# Designing a minibinder against a Rhodobacterales acyl dehydratase

The target was an acyl dehydratase from Rhodobacterales. Its binding site was a patch of β-strands and adjoining loops, mixing hydrophobic and charged side chains.

Target sequence: MFFEDFTMDFEFQTSSRKISKKEILNFALEWDPQSFHIDEVAAQQSPYGGIIASGWQTLLVAFKLILDTKLFSESSIGSPGMNYVKWILPVRPDNSLQVFGKVVSCKKSKSKPDRGFVNIAYSVIRNKDELVCSYEATHLLWCRNN

Starting binder, 72 residues: GDAAVAASISTAIDLFLRVIESRYRRWLAQGGDDDDDDDDDDVISEAQFQSSLRQYRRLKRAVANGEPLYVQ

Backbone model:
């Protein structure tokens, strides 16, 4: 889809993806080696009561699910940022994640009329029924027929 | 600004509500019991729906009061 196709209040959803314990540990050992992400005993003694995924991994999994929709594949020029990220609930081994998006702003570029900015509010849901993360991303997209 | 961020967070929380309502209505349409075997779908039971409604209400209140969304 191109900039013009993302109208205000446009909604979409991704497929679901299961997050294994193995991938949680592998990611955290490299990128977020806090005890409650990597050490079973320490995690059990933590307020979380067990291993939880890094919040950064949740964002990366969510982004991959969004890209897998192919909605942005022909038009994306990248992203200038996110307006907020809120981690709300932990993601646990064998949880399934799914992302829901809603367009909250559409603005054509003033200086470059061949592209525009689309802001999308995202809800990341675990196991069909719990909100684990909320964030808003800005997508820089080509206009159609530029 | 801060008002636009609060509105965007509220939009994401309201999207969550619509998702769980849709999944609950689908569960009711299938007969309202666990007769469909578990994990197969985008359905949630009455108990799951009531739990998700409690999360929704808490999050809406937290946004309105400027409180953290994180749960300990």
């Amino acid at each position: 889809m191109f900039f013009e196709d993302f109208t205000m209040d446009f909604e979409f959803q991704t497929s679901s993806r299961k997050i294994s314990k193995k991938e949680i540990l592998n990611f955290a050992l490299e990128w977020d080696p806090q005890s409650f992400h990597i050490d079973e005993v320490a995690a059990q003694q933590s307020p979380y009561g067990g291993i939880i995924a890094s919040g950064w991994q949740t964002l990366l999994v969510a982004f991959k699910l969004i890209l897998d929709t192919k909605l942005f594949s022909e038009s994306s020029i990248g992203s200038p940022g996110m307006n907020y990220v809120k981690w709300i609930l932990p993601v646990r081994p064998d949880n399934s994640l799914q992302v829901f998006g809603k367009v909250v702003s559409c603005k054509k570029s003033k200086s470059k009329p061949d592209r525009g900015f689309v802001n999308i509010a995202y809800s990341v849901i675990r196991n069909k029924d719990e909100l684990v993360c909320s964030y808003e991303a800005t997508h820089l997209l080509w206009c159609r027929n530029n | 600004g801060d008002a636009a961020v609060a509105a965007s967070i509220s939009t994401a929380i309201d999207l969550f509500l619509r998702v769980i309502e849709s999944r609950y209505r689908r569960w009711l349409a299938q007969g309202g019991d666990d007769d469909d075997d578990d994990d197969d779908d985008d359905v949630i039971s009455e108990a799951q729906f009531q739990s998700s409604l409690r999360q929704y209400r808490r999050l809406k209140r937290a946004v309105a009061n400027g409180e953290p969304l994180y749960v300990q």

The binder's first helix lay against the strands around target Y84, F100 and I125. An aspartate-rich loop and the second helix met target K128 to L131, while the binder's tail reached target I88.

All structures and binding effects described here were computed, not measured. Each variant was made by changing the binder in the best design so far, and was compared with that design.

## L15W, D42H and S52R

In the first helix, L15 rested on target F100 and G101. Loop residue D42 had no lasting partner, and S52 in the second helix hydrogen-bonded to the backbone of target D129. The variant was predicted to bind far worse and could not be placed reliably on the target. The larger tryptophan or arginine may have crowded the interface, but neither was tested alone.

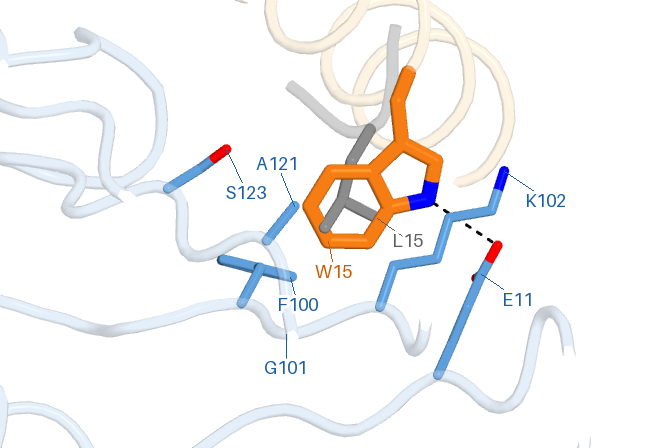
L15W near target F100 and G101, with the old side chain gray, the new one orange and target residues blue. In every panel, a dashed line is a polar contact in that particular model; the text goes by what most predictions agree on, which may be fewer bonds.

## R23K

R23, in the first helix, hydrogen-bonded to target Q98 and the backbone of target K128, and also lay against K128. With lysine there, predicted affinity fell. K23 only grazed both partners. The binder's loop also rearranged its bonds: the backbones of D40 and V43 took over from D41 at target K128, and D41 bonded to target S16. Arginine's broad guanidinium group probably bridged two acceptors better than lysine's single amine could.

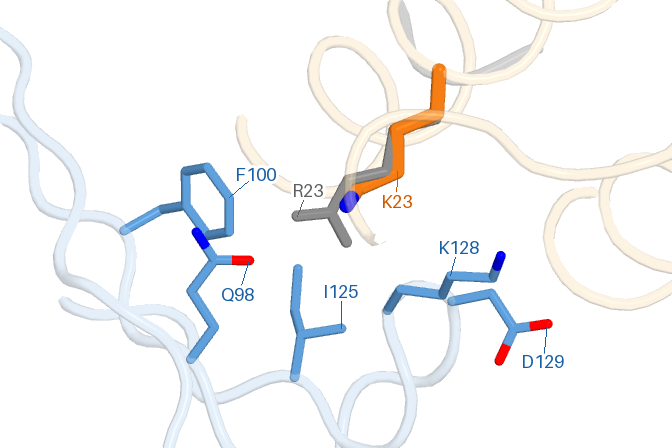
R23K beside target Q98 and K128.

## V5Y, I13V and L69D

On the first helix, V5 touched target Y84 and I13 brushed target L131. In the tail, L69 lay against target K86 and I88. This combination scored below the starting design, and its binding mode was uncertain. Putting a charge next to hydrophobic target I88 is one plausible cause, though the changes were not separated.

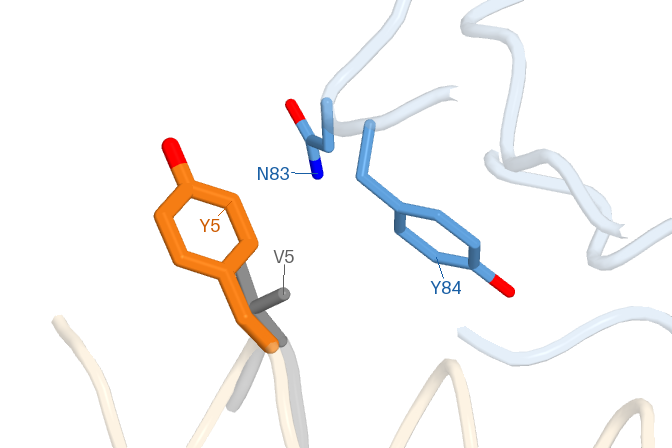
V5Y with target N83 and Y84.

## D41G

Loop residue D41 used its backbone to hydrogen-bond to target K128. Glycine left predicted binding about the same and was not kept. G41 hardly contacted the lysine, suggesting that this particular bond contributed little.

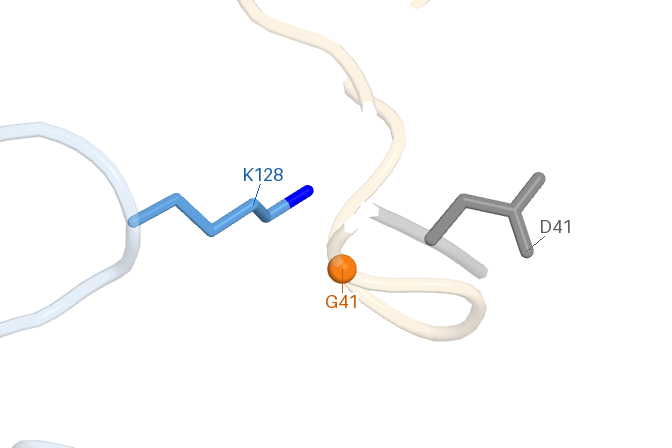
D41G next to target K128.

## L15N and R18K

L15 covered target F100 and G101. One helical turn away, R18 formed a salt bridge with target E11, close to the like charge of target K102. Predicted affinity fell sharply, and no dependable complex emerged. Polar asparagine would be a poor partner for a phenylalanine ring, although this pair did not isolate its effect.

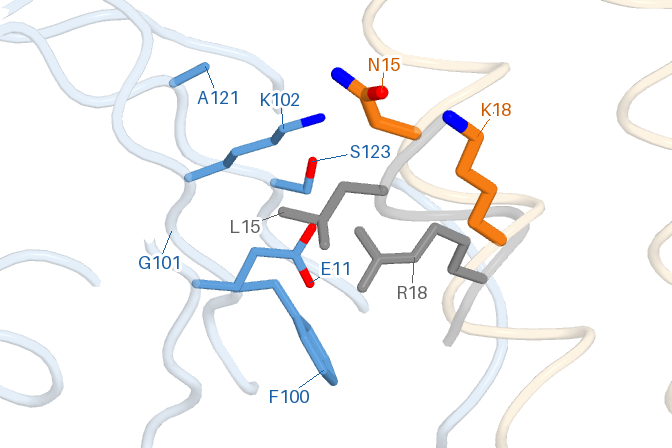
L15N and R18K near target E11, F100 and K102.

## R18K and I20L

R18 paired with target E11, while I20, also in the first helix, leaned on target D129. The variant was far inferior by the score, with no clear placement on the target. Both changes preserved chemical class, so altered shape may have mattered, but the contacts did not explain so large a loss.

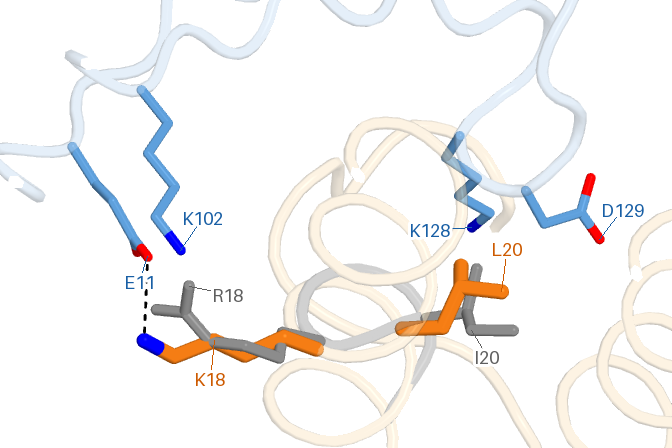
R18K and I20L with target E11, K102, K128 and D129.

## F16R, V19P and D39L

In the first helix, F16 nestled among target I125, D129, E130 and L131, and V19 met target F100 and I125. Loop residue D39 skimmed target K128. Together the changes were predicted to weaken binding greatly, leaving the complex unresolved. Arginine probably disrupted hydrophobic packing, and proline, which lacks a backbone NH, may have distorted the helix.

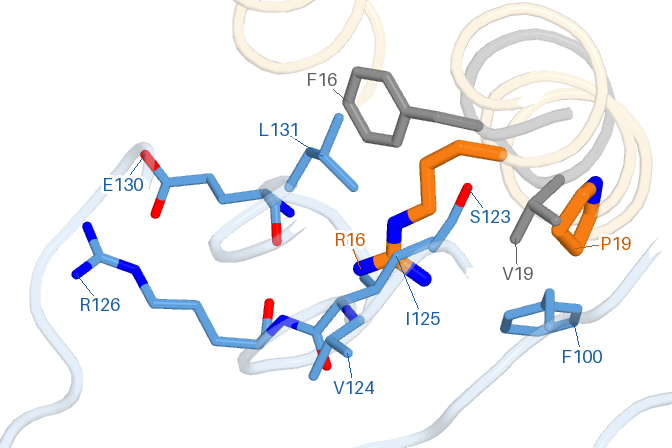
F16R and V19P, laid onto the earlier design's pose, near target F100, I125 and L131.

## S8M and R23L

S8, early in the first helix, sat against target Y84 and hydrogen-bonded to it and to target E136. R23 linked target Q98 and K128. The pair scored far below the starting design and gave no trustworthy bound structure. Neither new side chain can donate a hydrogen bond, so the helix may have lost polar anchors toward both ends.

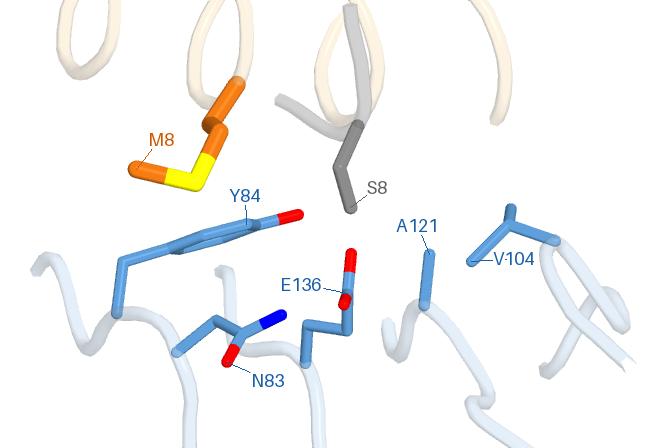
S8M beside target Y84 and E136.

## D38N

D38, in the acidic loop, had no consistent contact with the target. Predicted affinity was essentially unchanged, and aspartate was retained. N38 gained a backbone hydrogen bond to target K128, apparently worth little in a loop that was probably flexible.

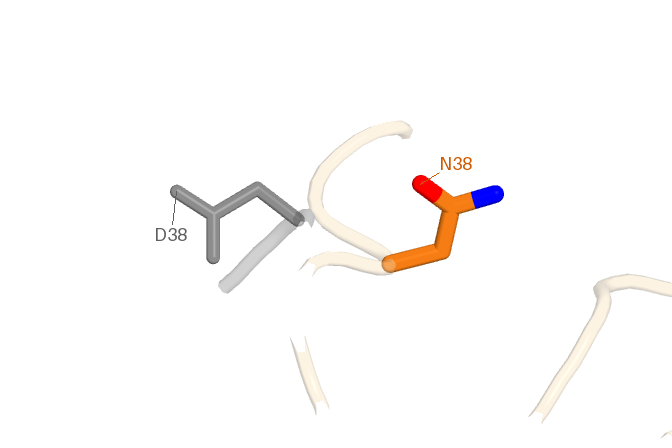
D38N, with no target residue close enough to be drawn.

## Q55R

Q55, in the second helix, lay against target L131 and hydrogen-bonded to its backbone. This single change was predicted to weaken binding severely, and the binder's position became uncertain. Despite acidic target residues nearby, the longer, charged arginine probably could not reproduce glutamine's fit.

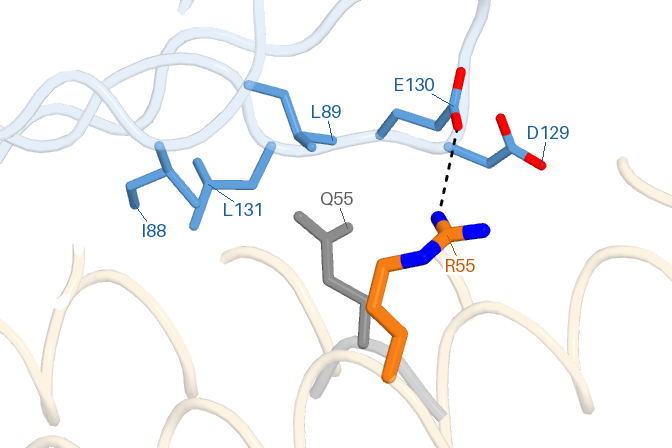
Q55R near target D129, E130 and L131.

## V5Y, R18Y and Q48N

V5 contacted target Y84, R18 paired with target E11, and Q48 in the second helix only just reached target D129. The variant was predicted to bind much worse, without a reliable docking arrangement. Loss of the salt bridge or extra bulk at binder position 5 could have been responsible.

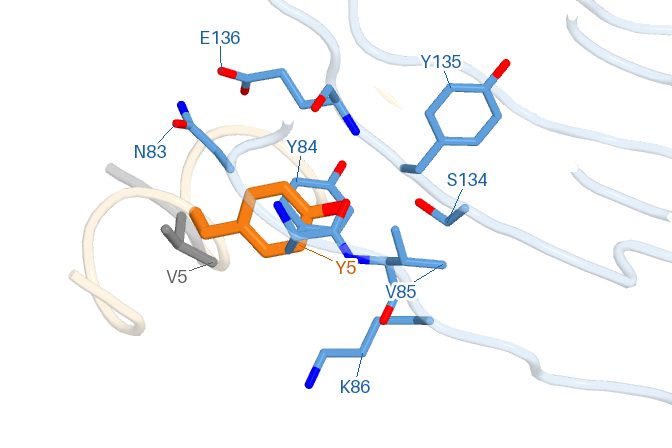
V5Y, laid onto the earlier design's pose, near target Y84, K86 and E136.

## R23L, I44V and Q55E

R23 bonded to target Q98 and K128, loop residue I44 rested on target K128 and D129, and Q55 bonded to target L131. Predicted affinity fell steeply, and the new contacts could not be established. Leucine cannot make arginine's hydrogen bonds, and glutamate may have been repelled by target D129 and E130.

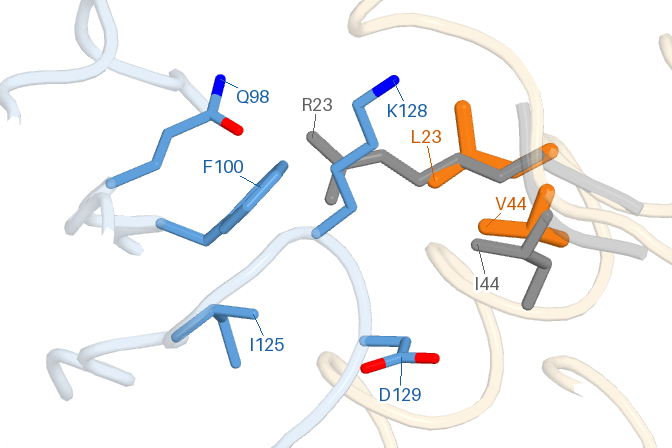
R23L and I44V with target Q98, K128 and D129.

## I20V

I20 lay against target D129. With valine, the variant scored above the starting design and became the best design so far. V20 kept that contact, and binder Q48 now pressed against target D129 and hydrogen-bonded to it. Trimming one carbon may have let the second helix settle closer.

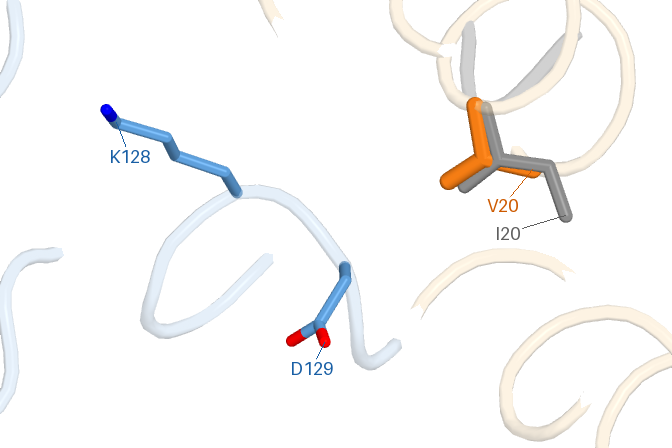
I20V beside target K128 and D129.

## R18Y, V43W and Q48M

R18 had its salt bridge to target E11, loop residue V43 brushed target K128, and Q48 hydrogen-bonded to target D129. The variant scored far below the I20V design. Y18 scarcely reached target E11, W43 remained marginal at target K128, and M48 touched target D129 without a hydrogen bond. Depriving both target carboxylates of these polar partners was the likely cost.

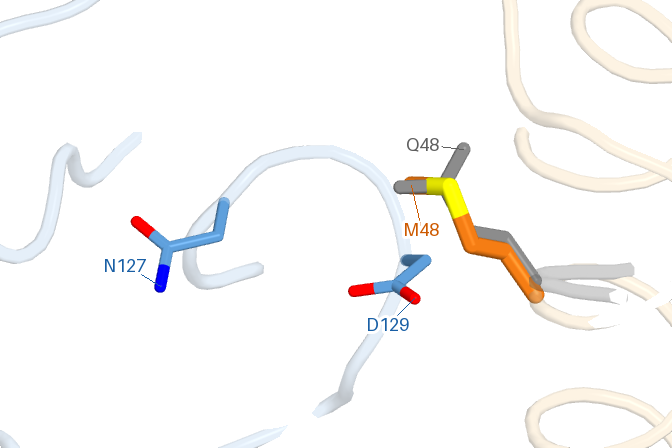
Q48M near target N127 and D129.

## A12R and Y70L

The backbone of A12, in the first helix, hydrogen-bonded to target S123. Tail residue Y70 touched target I88 and bonded to target Y48. Predicted binding was far weaker, and no convincing complex formed. Arginine probably did not fit where the helix ran so close to the strands, though losing the tyrosine may also have hurt.

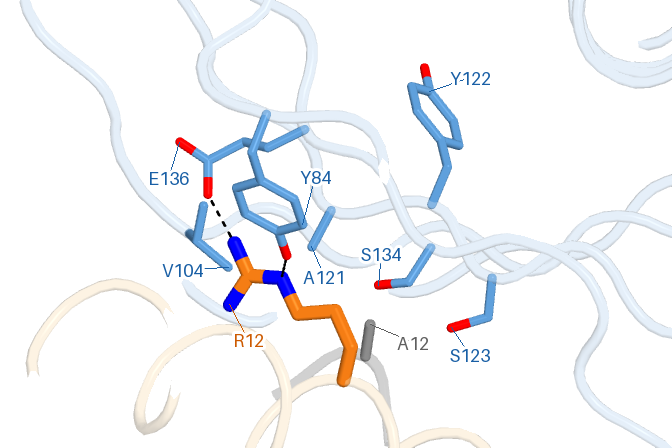
A12R among target Y84, A121 and S123.

## I9Q, R18K and Q48R

I9, in the first helix, touched target Y84 and K86, with a backbone hydrogen bond to the former. R18 paired with target E11, and Q48 bonded to target D129. Predicted affinity rose, and all three changes were carried forward alongside I20V.

Q9 kept its contacts with target Y84 but lost target K86. K18 preserved the salt bridge and lay against target E11. R48 formed a salt bridge with target D129 and bonded to the backbone of target N127, despite the positive target K128 nearby. Binder V43 added a backbone bond to that lysine. The new charge pair is a plausible source of the gain, but no change was isolated. Since K18 was tolerated here, the earlier losses involving it may have reflected its companion changes or the different background.

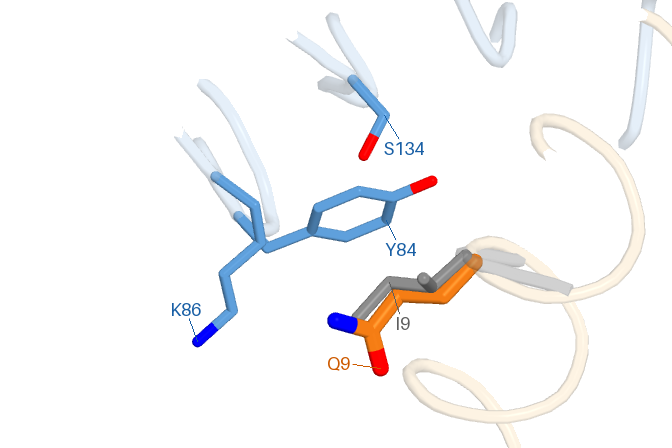
I9Q with target Y84, K86 and S134.

## A12G and V71E

A12 bonded through its backbone to target S123. In the tail, V71 shared a backbone-to-backbone hydrogen bond with target I88 and touched target L89. The variant was predicted to bind better and became the best design so far. G12 and E71 made the same contacts as before, so these did not explain the gain. Glycine may have eased a tight approach to the strands, but glutamate could equally have contributed.

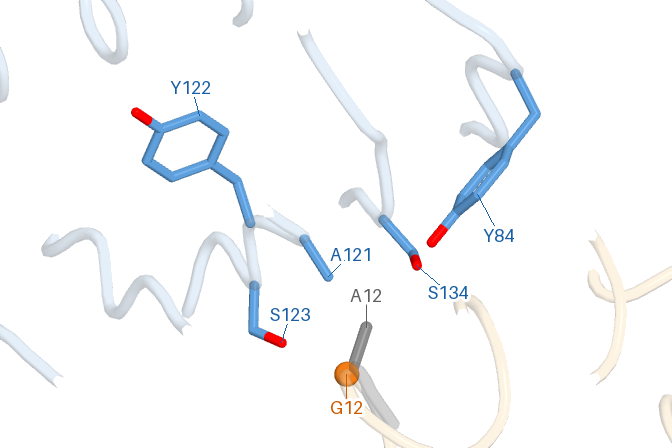
A12G near target Y84, A121 and S123.

## S8I and D39Y

S8 hydrogen-bonded to target Y84 and E136, while D39 lightly touched target K128. By the score, this variant was far inferior. I8 kept the packing and backbone bond to target Y84 but lost the hydroxyl's bonds, and Y39 found no stable partner. Binder V5 lost its packing and Q9 its backbone bond at target Y84, while binder T11 moved from target K102 to A121. Binder D37 gained a salt bridge and a backbone bond to target K128. The pattern suggests that the first helix shifted and that new loop contacts could not compensate.

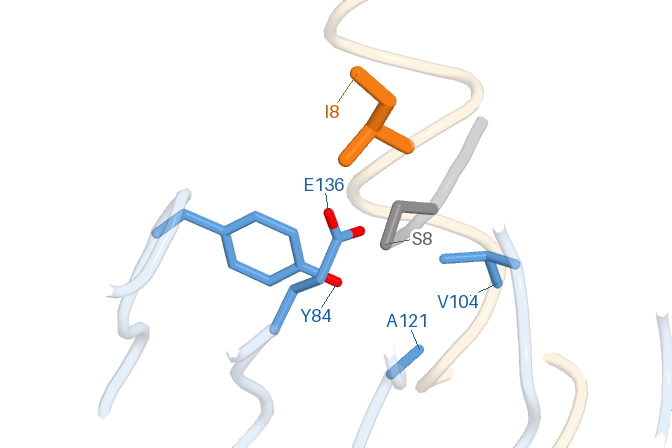
S8I beside target Y84, A121 and E136.

## The final design

The best design overall carried I9Q, A12G, R18K, I20V, Q48R and V71E, and was predicted to bind far better than the start, with a confidently modelled interface.

Final binder: GDAAVAASQSTGIDLFLKVVESRYRRWLAQGGDDDDDDDDDDVISEARFQSSLRQYRRLKRAVANGEPLYEQ

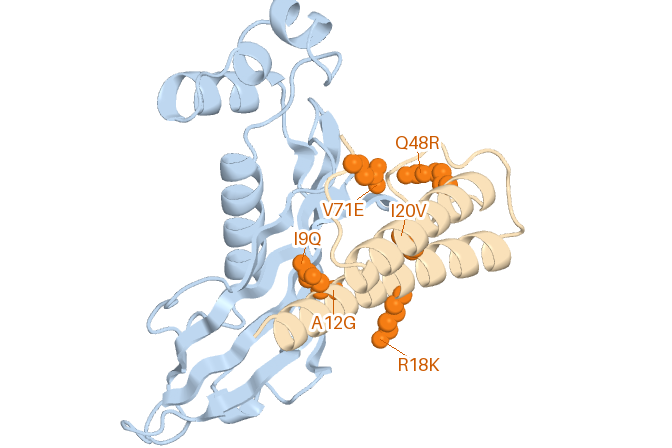
The final complex, with the target pale blue, the binder pale orange and side chains that differ from the start as orange spheres.

## What this target wants from a binder

The predictions favored a first helix lying close against the strands. Hydrophobic binder L15, F16 and V19 covered target F100, I125 and L131, with a very small residue at binder position 12 and valine at 20.

Around that core, they favored specific polar partners: a small hydroxyl at binder position 8 for target Y84 and E136, a positive charge at 18 for target E11, arginine at 23 for target Q98 and K128, arginine at 48 for target D129, and glutamine at 55 for target L131. In the tail, binder L69 and the backbone of E71 held target I88. Single changes supported the choices at positions 20, 23 and 55, while the rest were inferred from contacts and combined changes.

The predictions argued against bulk at binder position 12, polar residues or proline in the hydrophobic core, and nonpolar replacements for the hydrogen-bonding anchors. Single changes at loop positions 38 and 41 made little predicted difference.